Antibody Fv variants against a Shewanella DUF2835 protein

The target is a DUF2835 domain-containing protein from Shewanella: MEFYFSLRVSYDDFLPYYQGTVSKVLVKDAQGRELLINGRYFRPFVNSLGVNGNFKLSLDGQGNFVLLELV

The starting Fv, with heavy and light chains each numbered sequentially: VH: EVQLVQSGAEVKKPGASVKVSCKASGYSITRGLSHWVRQAPGQGLEWIGGIYVKIGKSFYRRKFQGRVTMTADTSTSTVYMELSSLRSEDTAVYYCARESIGVLSMIYWGQGTLVTVSS VL: DVQVTQSPSSLSASVGDRVTITCRSSESSDDYDDDDFLSWYLHKPGKAPQLLIYEASKRASGVPDRFSGSGSGTDFTLTISSLQPEDFATYYCQQDNSNTFTFGQGTKVEIK

All structures and binding effects here, however plausible, are computed rather than measured.

1. After light D35->F and light S98->F, the binder is predicted to bind as before. Light 35 trades a salt bridge to target K24 and a hydrogen bond to target N38 for packing against N38 and Y41. Light F98 reaches target Y17, Y18, G39 and R40, and its backbone bonds to target R43, which light N99 releases. Gains and losses may cancel, and the start remains the running best.

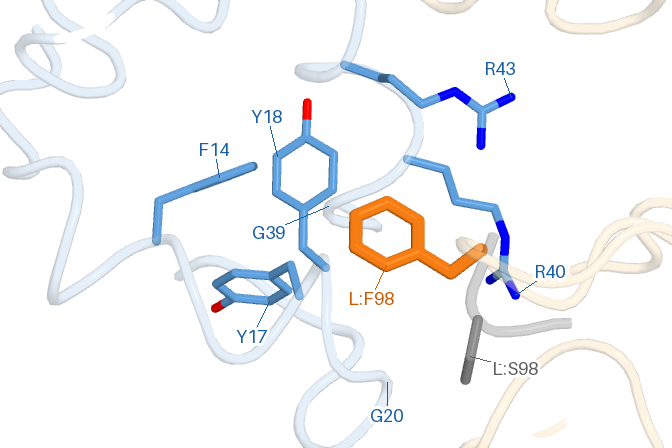
Light S98->F, with the old side chain gray, the new one orange, and target residues including Y17, Y18, R40 and R43 blue. Throughout, dashed lines are the polar contacts of just the one model drawn; some don't hold up in repeat predictions, and the text doesn't count them.

2. Here heavy Y52->M with light Y32->D raises predicted binding. Methionine keeps the tyrosine's packing against target Y18, R43 and V46, without its hydrogen bonds to the target backbone. Light 32 still only grazes target S23, and now K24, while light D30 gains a salt bridge to target R40. Extra negative charge may suit this basic patch, though neither change is tested alone. Both enter the running best.

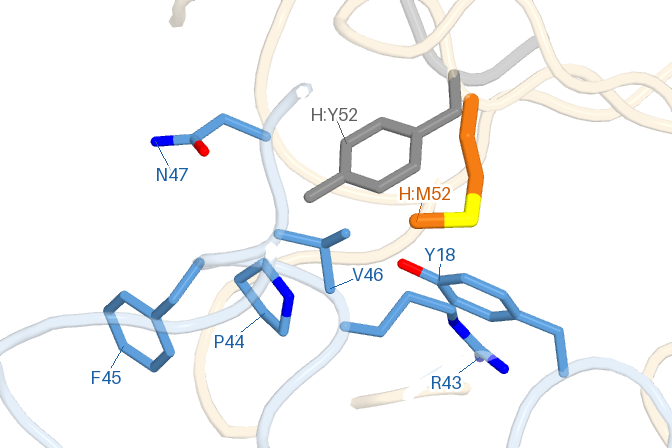
Heavy Y52->M beside target Y18, R43 and V46.

3. For light F37->Q, the predicted direction of binding is downward. Phenylalanine lies against target N38, R40 and Y41. The glutamine variant cannot be placed reliably, so blaming the lost ring packing is an inference. Light F37 stays.

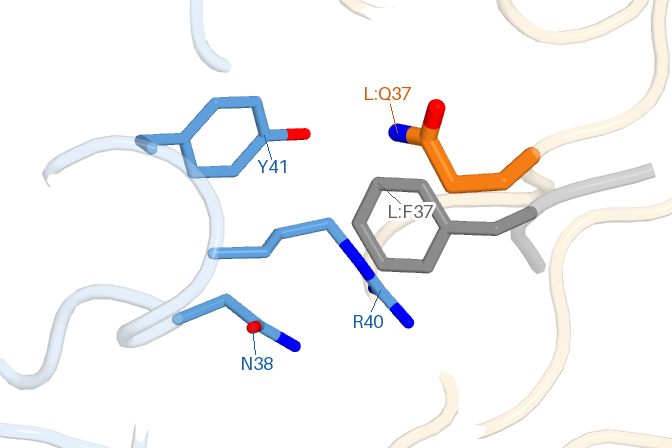
Light F37->Q with target N38, R40 and Y41.

4. After heavy K54->Y and light N99->Y, binding is expected to be about the same. Heavy 54 rests on target N47 either way. Light Y99 keeps a hydrogen bond to target R43 and packs against it and target Y18, but loses the asparagine's bond to the Y18 backbone. The rings seem to bring no net benefit, and neither is kept.

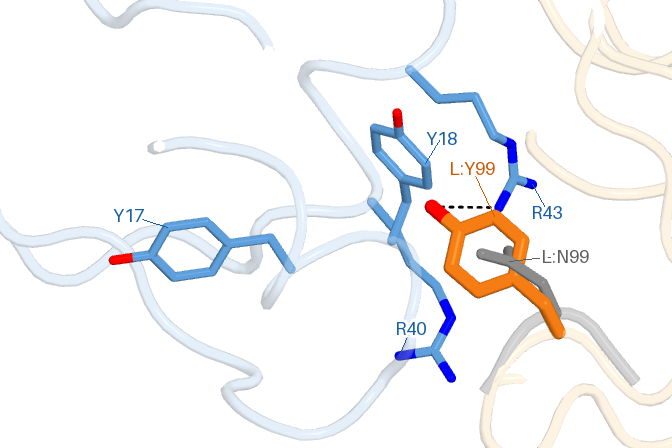
Light N99->Y near target Y18 and R43.

5. Here heavy R31->F with heavy K54->G keeps modelled binding steady. Heavy F31 settles on target P44, which the arginine only brushed, but heavy I101 loses its own P44 contact. Heavy 54 exchanges packing on target N47 for a hydrogen bond between its backbone and that of target S48. Contacts appear merely redistributed, and the running best stands.

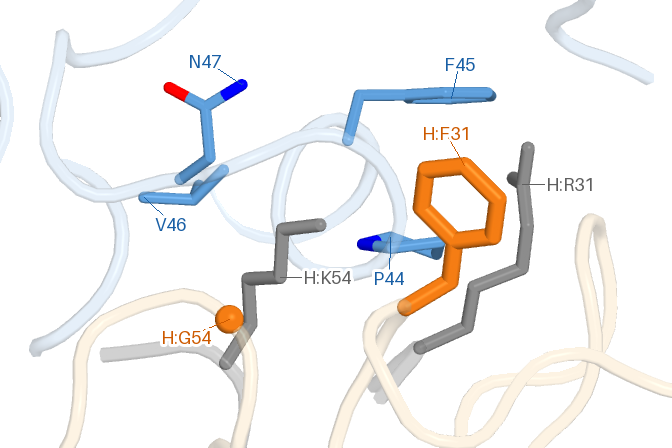
Heavy R31->F and K54->G along target P44 to N47.

6. For heavy R31->K with light D31->E, predicted binding stays about level. Heavy 31 remains at the fringe of target P44, and light 31 loses its faint contact with target G20 and T21. Target R40 also loses its salt bridge to light D30 and its packing with light D96, apparently at little cost. Neither change is carried forward.

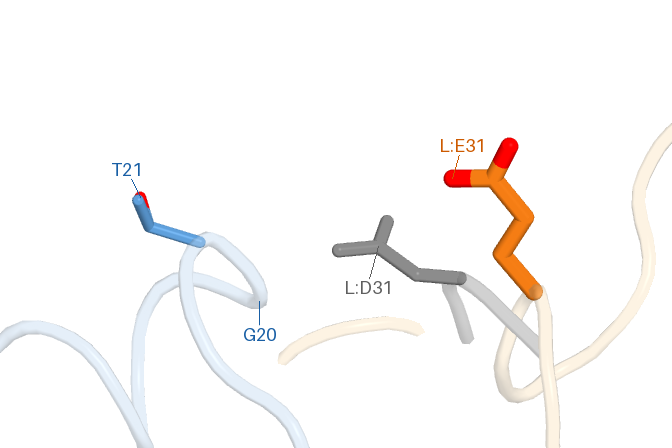
Light D31->E by target G20 and T21.

7. After heavy K54->G and light S98->G, the binder is predicted to bind tighter. Heavy 54 stops packing on target N47 and only skims it and S48, while light 98 stays marginal, near target R40. Heavy L104 gains a backbone hydrogen bond to target R43, but heavy M52, heavy I101 and light D30 lose packing on target V46, P44 and S23, respectively. These contacts do not readily explain the gain; perhaps glycine lets the loops settle differently. Heavy K54->G was also in a neutral pair in trial 5, so the credit is unresolved. Both changes join the running best.

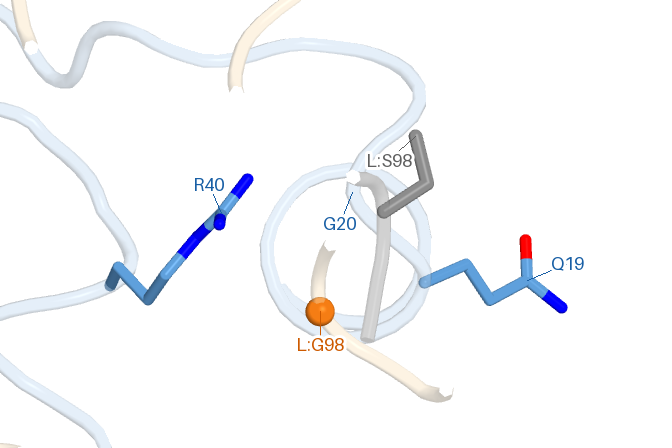
Light S98->G near target Q19, G20 and R40.

8. Here light S29->E lowers expected binding. The serine's backbone hydrogen bonds to target R40, whereas glutamate finds no lasting partner, and the light D30 salt bridge to R40 goes too. Since trial 6 tolerates losing that bridge, the backbone bond or local loop shape is the likelier cause. The serine is retained.

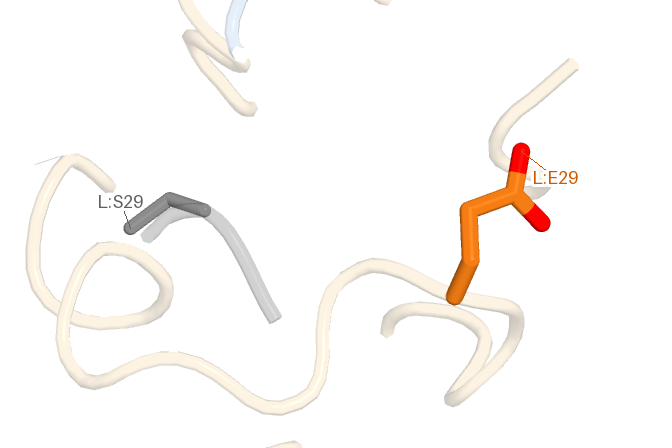
Light S29->E, with the old binder overlaid on the new pose and no target residue near enough to draw.

9. For heavy L104->Y with light D35->Y, the binding prediction points downward. Heavy Y104 keeps the leucine's contacts with target R40, Y41 and P44, reaches F65 and bonds to the Y41 backbone, but loses the backbone bond to target R43. Light Y35 replaces polar links to target K24 and N38 with packing on both and Y41, plus a bond to the target L36 backbone. Light D30 switches its salt bridge from target R40 to K24. The added bulk may disturb the polar pairing, though either change could be responsible. Both are dropped.

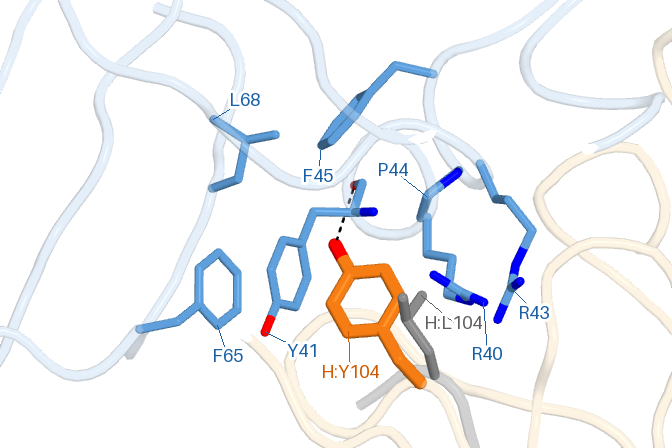
Heavy L104->Y among target R40, Y41, P44 and F65.

10. After light F37->Y and light N97->D, the binder is expected to bind more loosely. Light Y37 hydrogen bonds to target N38 and still lies on R40, but no longer packs against N38 or Y41. Light 97 hardly meets target R40 in either form. Light S29 also loses its bond to R40, and light D34 its salt bridge to target K24. The hydroxyl may displace the loop, although the aspartate could contribute. The running best is unchanged.

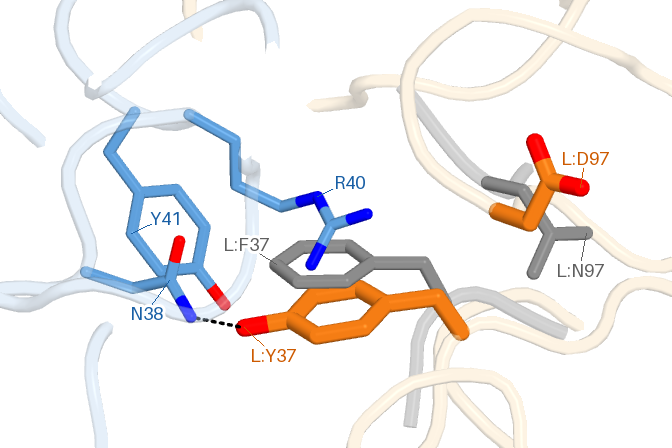
Light F37->Y and N97->D with target N38, R40 and Y41.

11. Here light N97->R leaves computed binding steady. A glancing contact with target R40 becomes a backbone hydrogen bond, and light D30 regains packing on target S23. The new bond does not use the arginine side chain, which may be why the swap matters little. It is not kept.

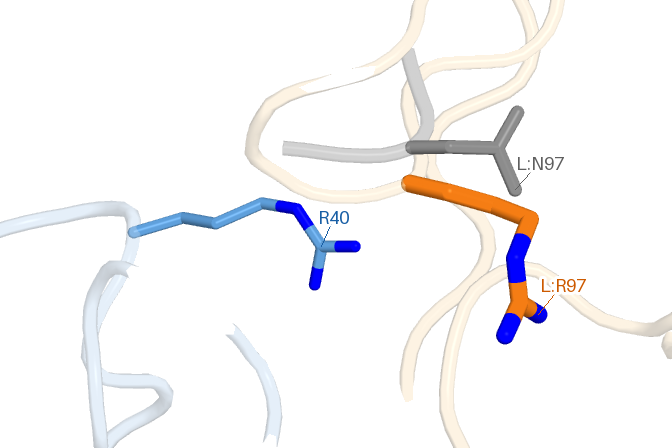
Light N97->R next to target R40.

12. For heavy I55->N with light F101->E, predicted binding shows no clear shift. Isoleucine packs against target Y11, Y18, V46 and N47; asparagine keeps Y11 and N47 and hydrogen bonds to Y18, while heavy M52 takes over V46. Light 101 loses a slight touch on target R43. The new contacts may offset losses elsewhere, including the heavy L104 bond to R43 and heavy I101 packing on target F45. Neither change is adopted.

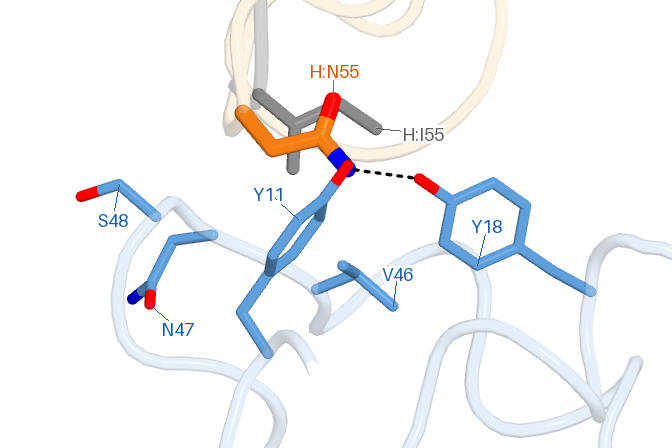
Heavy I55->N with target Y11, Y18, V46 and N47.

13. After light D31->I, the binder is predicted to hold the target more tightly. Aspartate only skirts target G20 and T21, whereas isoleucine packs against T21 and S23. Given that glutamate finds no stable contact here in trial 6, this spot seems to prefer a nonpolar side chain to an acid. The change enters the running best.

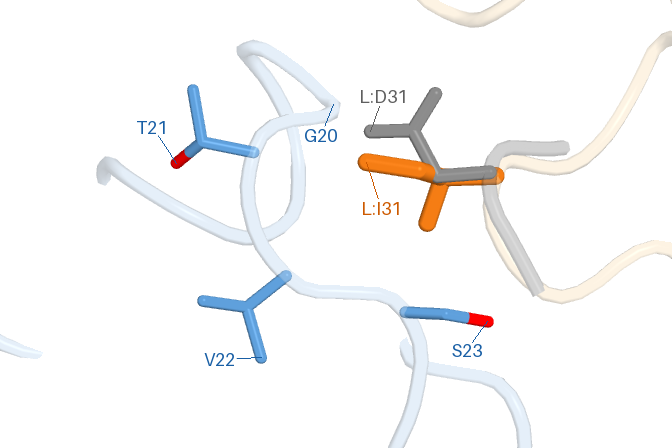
Light D31->I along target G20 to S23.

14. Here heavy L104->N lowers predicted binding. Leucine covers target R40, Y41 and P44 and bonds through its backbone to R43; asparagine retains just a faint contact with R43. New contacts from heavy M52 to target V46 and light D35 to target Y41 do not compensate. An amide probably suits the tyrosine and proline surfaces poorly, and leucine stays.

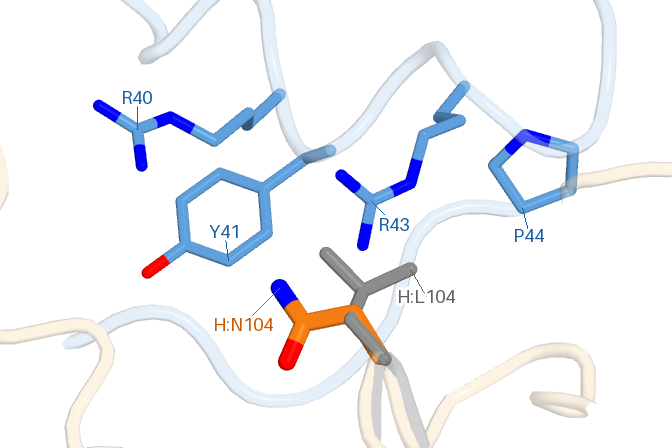
Heavy L104->N facing target R40, Y41, R43 and P44.

15. For heavy M52->F with heavy S105->G, the expected direction of binding is downward. Phenylalanine adds target Y18 to the methionine's R43 contact, and heavy 105 has no stable target contact either way. Heavy L104 loses its bond to target R43, but trial 12 tolerates that, so the contacts leave the drop unexplained. Ring bulk or a floppier loop could be the cause. Both changes are discarded.

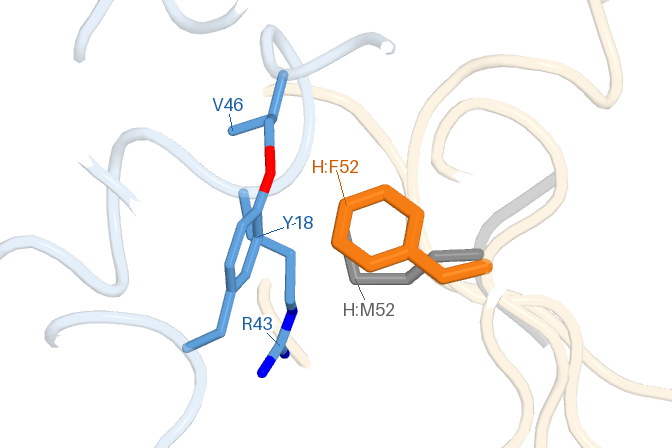
Heavy M52->F beside target Y18, R43 and V46.

The overall best comes from trial 13 and carries heavy Y52->M and K54->G with light D31->I, Y32->D and S98->G. It is predicted to bind far better than the start, with moderate confidence in the modelled interface.

Its sequence: VH: EVQLVQSGAEVKKPGASVKVSCKASGYSITRGLSHWVRQAPGQGLEWIGGIMVGIGKSFYRRKFQGRVTMTADTSTSTVYMELSSLRSEDTAVYYCARESIGVLSMIYWGQGTLVTVSS VL: DVQVTQSPSSLSASVGDRVTITCRSSESSDIDDDDDFLSWYLHKPGKAPQLLIYEASKRASGVPDRFSGSGSGTDFTLTISSLQPEDFATYYCQQDNGNTFTFGQGTKVEIK

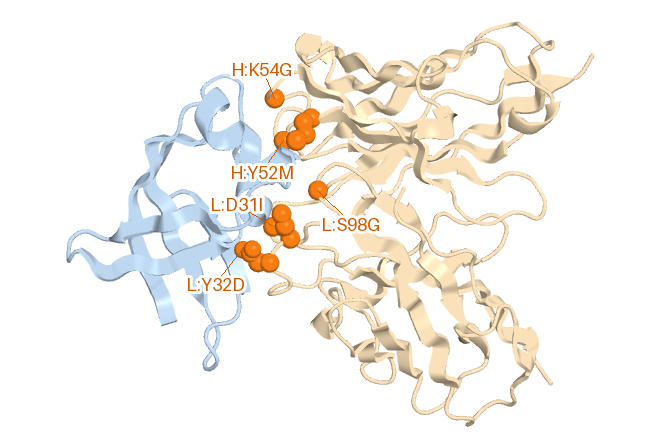
The whole final complex, target pale blue and binder pale orange, with side chains that differ from the start as orange spheres.

The predictions favor nonpolar packing around target R40, Y41 and P44, with leucine at heavy 104 and phenylalanine at light 37. Acids surround that patch: heavy E99 pairs with target R43, light D96 with target R40 and R43, and light D34 and D35 with target K24. Serine at light 29 preserves a backbone bond to R40, and isoleucine at light 31 adds packing on target T21 and S23. Methionine at heavy 52, aspartate at light 32 and glycines at heavy 54 and light 98 are favored too, though only on evidence from paired changes.

The predictions argue against amides at heavy 104 or light 37 and against glutamate at light 29. They also give little reason to add aromatic rings for extra contact, since every variant that does so is predicted to bind about the same or worse.